# Fitting a minibinder to a plant dioxygenase domain

An exposed β-strand poses a double problem: a partner must replace the water around its backbone with hydrogen bonds while fitting the greasy and charged side chains nearby. The target here, the Fe2OG dioxygenase domain of Arabidopsis thaliana DMR6-LIKE OXYGENASE 2, offers such a strand, flanked by lysine-bearing loops.

Target sequence: KHGQHMAINYYPRCPQPELTYGLPGHKDANLITVLLQDEVSGLQVFKDGKWIAVNPVPNTFIVNLGDQMQVISNEKYKSVLHRAVVNSDMERISIPTFYCP

Starting 73-residue binder: MREYNISYTRIPSKKDDNDLIITKIKFKDSLGEDVNVLVLYELPSDDIDEKDIKEFGKFIGDIILEILDKLNQ

The predicted pose of the binder on its target:
Amino acid sequence: KHGQHMAINYYPRCPQPELTYGLPGHKDANLITVLLQDEVSGLQVFKDGKWIAVNPVPNTFIVNLGDQMQVISNEKYKSVLHRAVVNSDMERISIPTFYCP
Amino acid sequence: MREYNISYTRIPSKKDDNDLIITKIKFKDSLGEDVNVLVLYELPSDDIDEKDIKEFGKFIGDIILEILDKLNQ
């Protein structure tokens, strides 16, 4: 059992070609952020002025949307403010902006 | 083919027009190991469609599977 943080940048295929060209020039280009949670820990999501506890089972990937998903979905899929108690057993993977072939 | 077990929890907003969606995805990776995924996002309160949520869950599951395959190389 090893506590490490890992960041991997992938450019998955664009699901909506007409939506991928609106990227702001100075924003993080991440499409989604993936965290691996090896043990149950404190994951909270902010809603209606309150932090709501979410208790995933061990070995659960936590996926949060980045600004790019909100743009390519025409603001339908919105990111949420969240926080996690990161311990030595969590791994983190970031998925960069879609690149259309 | 990959079988995704997808369910979700909807937490309606009392303060704005966006509901919190927590999508749960369960599947087996290429090595036969169980994978659990939680996806955290909001949808407009008047645009909640279970079919869309499940399709989005499959899209995310495919991404996670691709990541796992690359990490095993």

The binder's third strand pairs with target F61 and V63, its helix covers neighboring hydrophobic residues, and a loop reaches target K47 and D48. All structures and binding effects here are computed predictions, not measurements. Each round modifies the parent, the best design so far. Residues belong to the binder unless labeled as the target's.

## Round 1: K15A

K15A leaves predicted binding about the same. The loop lysine hydrogen-bonds to the backbone of target D48; alanine loses that bond but still touches the residue. The bond therefore seems dispensable, and the parent stays.

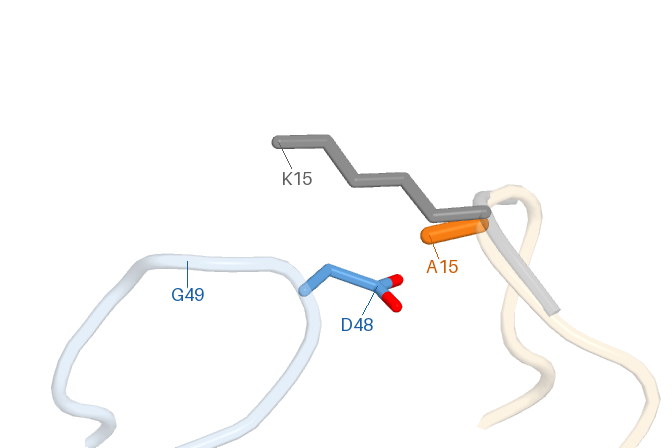
K15A near target D48 and G49, with the old side chain gray, the new one orange and target residues blue. In every panel, a dashed line is a polar contact in that particular model; some don't hold up in repeat predictions, and the text doesn't count them.

## Round 2: I11L

With I11L, the modelled interaction is essentially unchanged. Isoleucine in the first strand rests against target I52, which leucine only grazes, while L20 gains contact with target V80. These shifts may offset each other. The parent keeps I11.

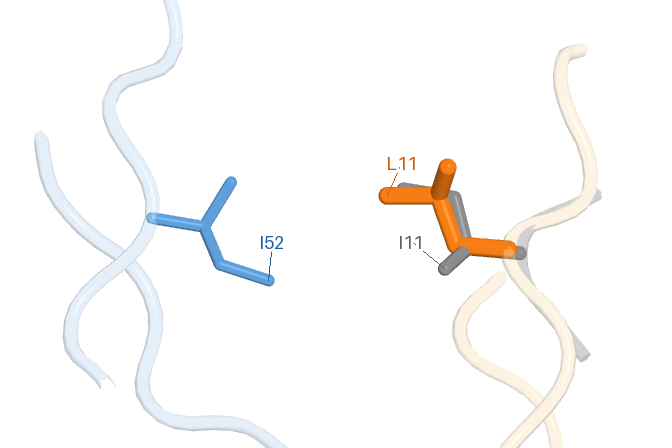
I11L beside target I52.

## Round 3: L71I

L71I makes no appreciable difference to predicted binding and is not kept. Near the helix end, leucine brushes target M6 and I8, whereas isoleucine settles against target M6. Either hydrophobic shape appears acceptable.

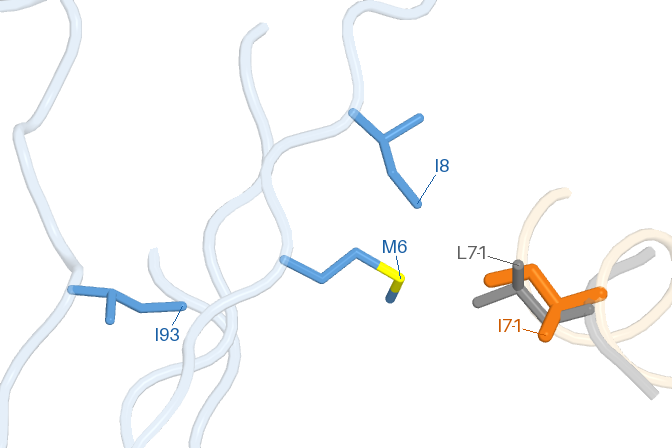
L71I with target M6, I8 and I93.

## Round 4: V37A

The V37A design is predicted to bind better and becomes the parent. Valine in the pairing strand leans on target F61; alanine only skims target T60, F61 and V63. Nearby, I67 takes over from I64 against target V34, while L38 and E42 each lose some contact. A smaller side chain may let the helix settle differently, though the contacts alone do not explain the gain.

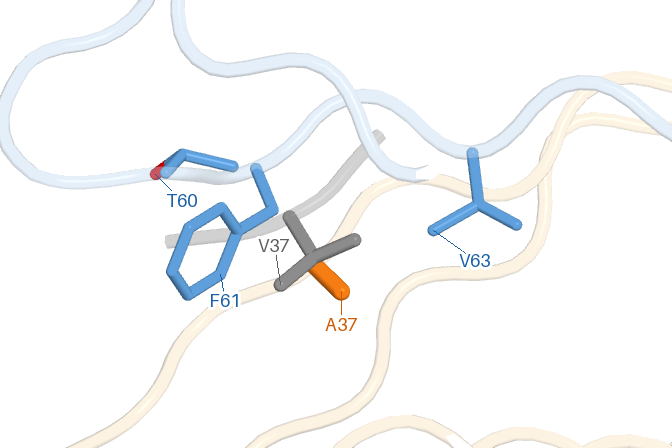
V37A opposite target T60, F61 and V63.

## Round 5: L31R and A37V

Combining L31R with A37V weakens the modelled interaction, so both are dropped. Position 31 has no lasting target contact in either form. Valine regains target F61, but I67 loses target V34. This mirrors round 4 and points to the valine, although an arginine effect cannot be excluded.

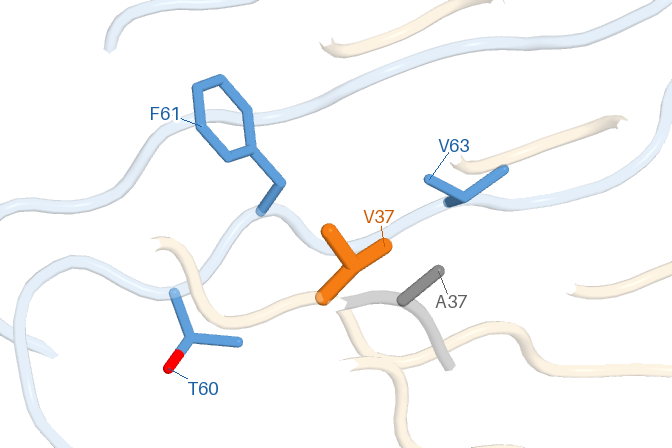
A37V opposite target T60, F61 and V63.

## Round 6: D52Y

D52Y is predicted to bind worse and is discarded. The helix aspartate forms a salt bridge with target K76 and a backbone hydrogen bond to target Y77. Tyrosine makes neither and hardly reaches those residues, suggesting that this spot suits a compact acid better than a neutral ring.

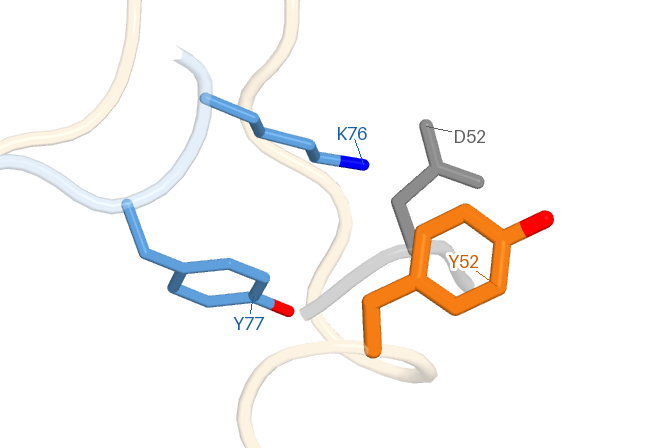
D52Y beside target K76 and Y77.

## Round 7: S30K, L43V and K70I

The modelled interaction gets weaker with S30K, L43V and K70I, and the parent stands. Loop position 30 remains off the interface. At the end of the pairing strand, the shorter V43 keeps target Y77 but loses target K76, while I70 in the helix meets target I95. The D52 salt bridge also disappears, so disruption around target K76 is a plausible cause, though no replacement is isolated.

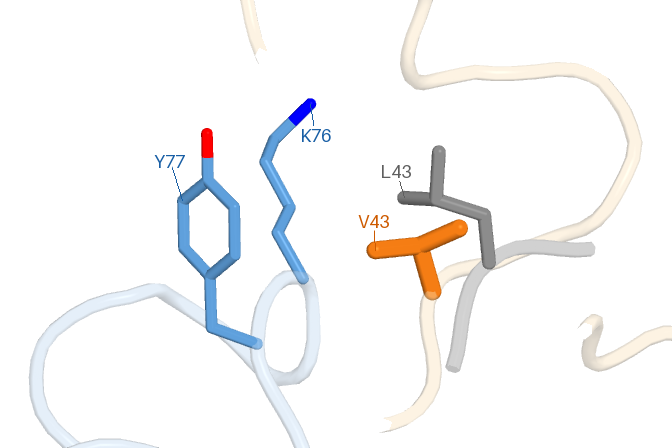
L43V beside target K76 and Y77.

## Round 8: F56M

F56M lowers predicted binding and is not carried forward. The helix phenylalanine lies against target L65, M69 and Y77; methionine no longer reaches target M69. Although I60 and I63 gain contacts, a flexible chain probably fills this hydrophobic patch less well than a broad, rigid ring.

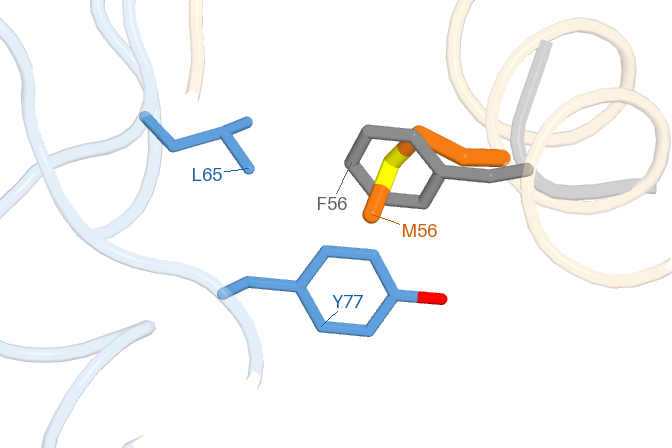
F56M with target L65 and Y77, the old binder overlaid on the new pose.

## Round 9: N36L, E42T and I64L

Together, N36L, E42T and I64L are predicted to bind worse, leaving the parent in place. In the strand, L36 gives up a hydrogen bond to the target N59 backbone, and T42 loses the salt bridge with target K47. Backbone pairing survives, and L64 in the helix sits closer against target V34 and V63, while I67 loses target V34. The lost polar bonds may outweigh the new packing, but their shares are unknown.

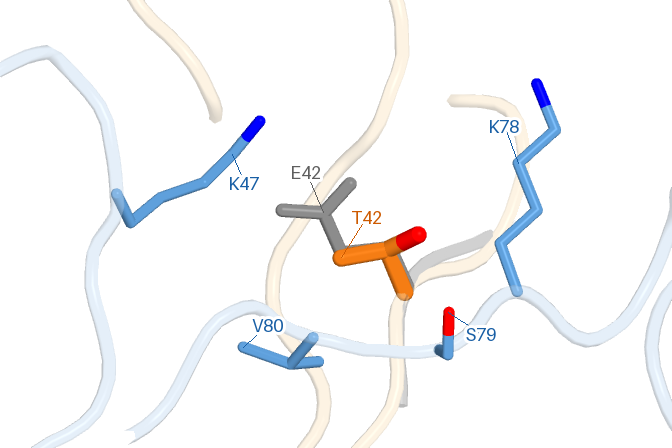
E42T near target K47, K78, S79 and V80.

## Round 10: L38F, D47Y and K70Y

With L38F, D47Y and K70Y, the modelled interaction gets far weaker, and none is kept. F38 preserves strand pairing but trades target I62 for target V54 and P56. Y47 still touches target K76 but cannot form the loop aspartate's salt bridge, and Y70 meets target P17. Lost charge pairing and added bulk could both contribute.

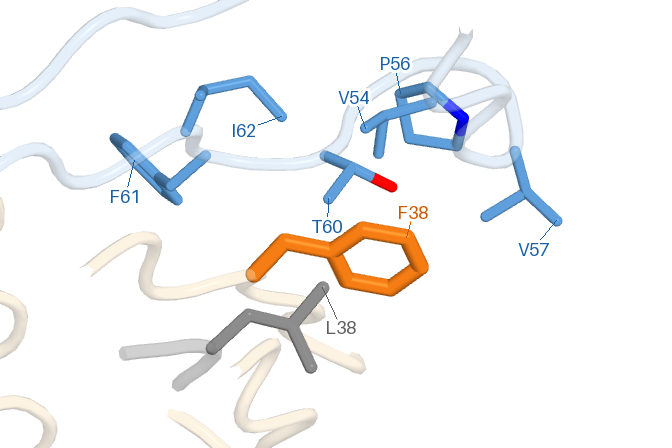
L38F among target V54, P56, V57, T60, F61 and I62.

## Round 11: M1L and N18D

M1L with N18D is predicted to bind better, giving a new parent. Position 1 makes no persistent target contact before or after. Loop residue 18 keeps its backbone bond to target K47, while its hydrogen bond to target K78 becomes a salt bridge. Adding a complementary charge with little change of shape is the likelier explanation, though it is not tested alone.

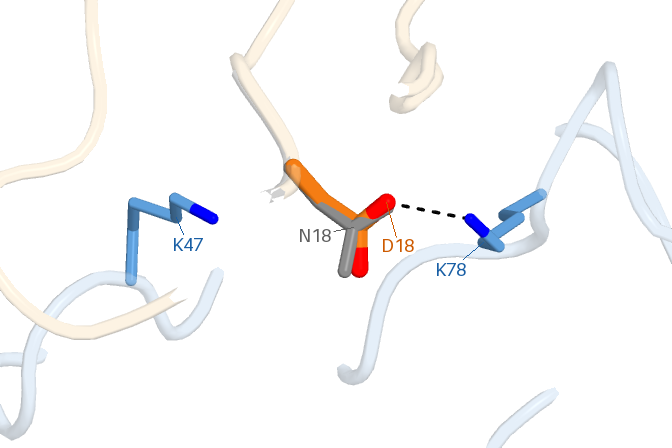
N18D beside target K47 and K78.

## Round 12: L38I and Y41F

Predicted binding holds steady with L38I and Y41F, so the parent remains. Both strand positions keep their partners: target T60 and I62 for residue 38, and target L65 and Y77 for residue 41. The tyrosine hydroxyl appears unnecessary for that fit.

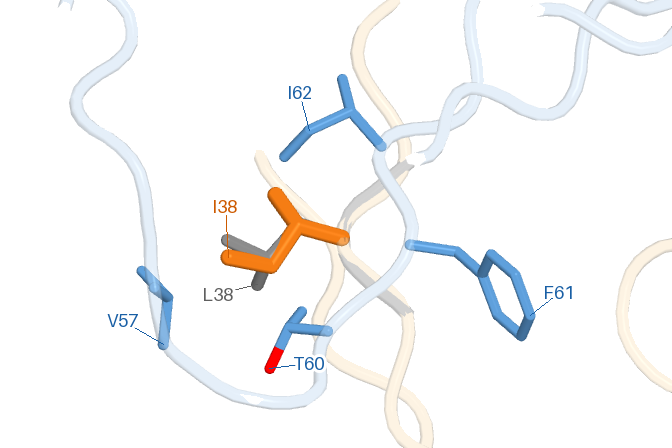
L38I near target V57, T60, F61 and I62.

## Round 13: P44N, D46G and I60L

The modelled interaction gets stronger with P44N, D46G and I60L, and all pass into the parent. N44 gives up proline's contact with target K76, and loop position 46 stays off the interface. Helix residue 60 shifts from target I32 to target L65, which V39 now also touches, while K15 leaves target D48. Better hydrophobic packing or a more adaptable loop could be responsible.

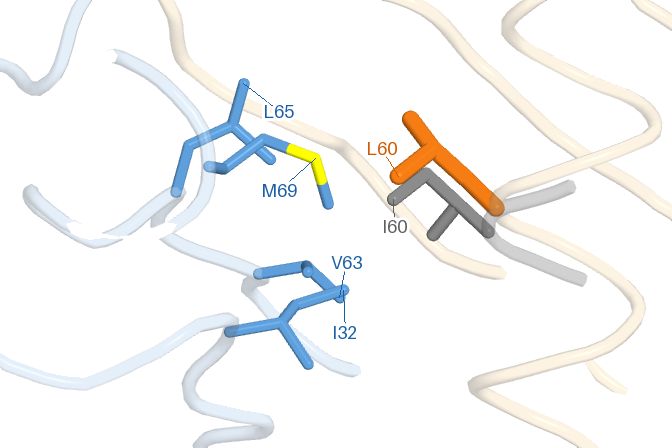
I60L among target I32, V63, L65 and M69.

## Round 14: D19L, V39A and I63V

The design carrying D19L, V39A and I63V is predicted to bind far worse and is set aside. Second-strand residue 19 only brushes target K47 either way. A39 in the pairing strand loses target L65, and V63 in the helix loses target Y99, merely grazing target I32. Shrinking both side chains may leave the interface underfilled, although D19L could also contribute.

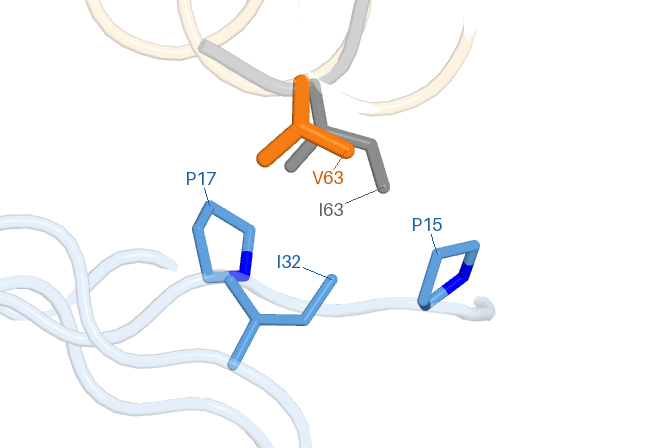
I63V with target P15, P17 and I32, the old binder overlaid on the new pose.

## Round 15: D19N

D19N has little effect on predicted binding and is not adopted. Like aspartate, asparagine makes only glancing contact with target K47. The charge seems unimportant here, presumably because it forms no salt bridge with the target.

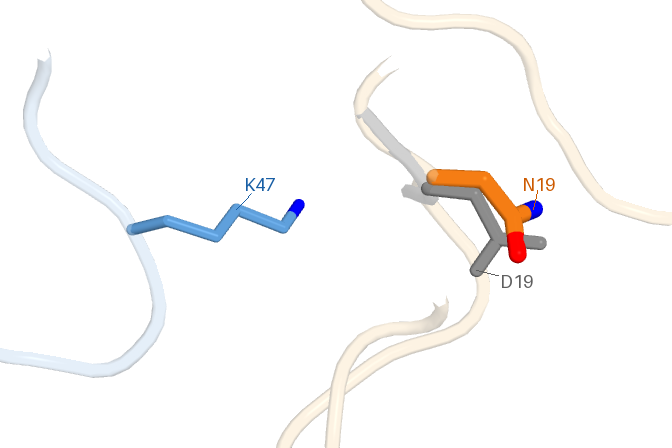
D19N near target K47.

## Round 16: L31R, L38Y and L43M

L31R, L38Y and L43M leave the modelled interaction about level, and the parent is retained. R31 stays clear of the target, Y38 exchanges target I62 for target V57 with strand pairing intact, and M43 preserves contact with target K76 and Y77. A ring at 38 can evidently be accommodated, so its size alone is unlikely to explain round 10.

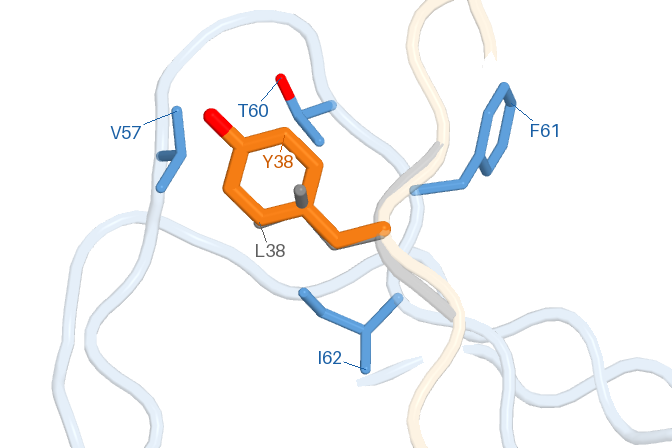
L38Y near target V57, T60, F61 and I62.

## The final design

The overall best comes from round 13 and carries M1L, N18D, V37A, P44N, D46G and I60L. It is predicted to bind far better than the start, with a confidently modelled interface.

Final sequence: LREYNISYTRIPSKKDDDDLIITKIKFKDSLGEDVNALVLYELNSGDIDEKDIKEFGKFLGDIILEILDKLNQ

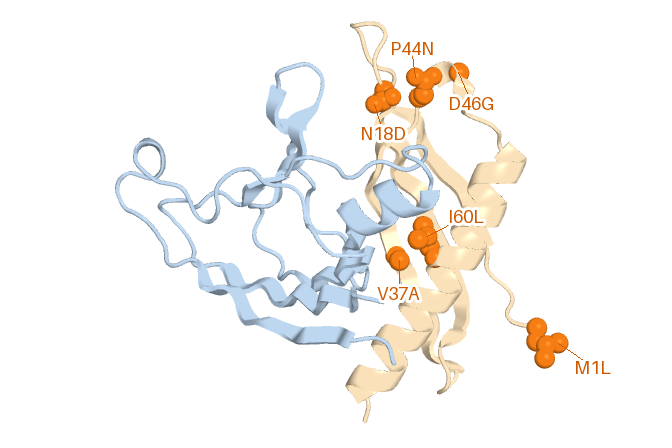
The final complex, with the target pale blue, the binder pale orange and side chains that differ from the start as orange spheres.

## What this target wants

The predictions favor a strand whose residues 36, 38 and 40 pair with the backbone of target F61 and V63, with alanine preferred over valine at 37. Around target L65, M69 and Y77, they favor hydrophobic coverage from V39, an aromatic residue at 41, F56 and L60. I63 and I67 extend that coverage to target Y99, and a leucine-sized residue at 43 spans target K76 and Y77.

At the rim, the predictions favor acids that reach the target's lysines: D18 for target K78, E42 for target K47, and D52 for target K76. Of these, only D52 is tested alone.

The clearest replacements to avoid are tyrosine at 52 and methionine at 56. Evidence from combined replacements also argues against shrinking 39, 43 or 63 and removing the acids at 42 or 47, while positions 11, 15, 19 and 71 tolerate the single replacements tried.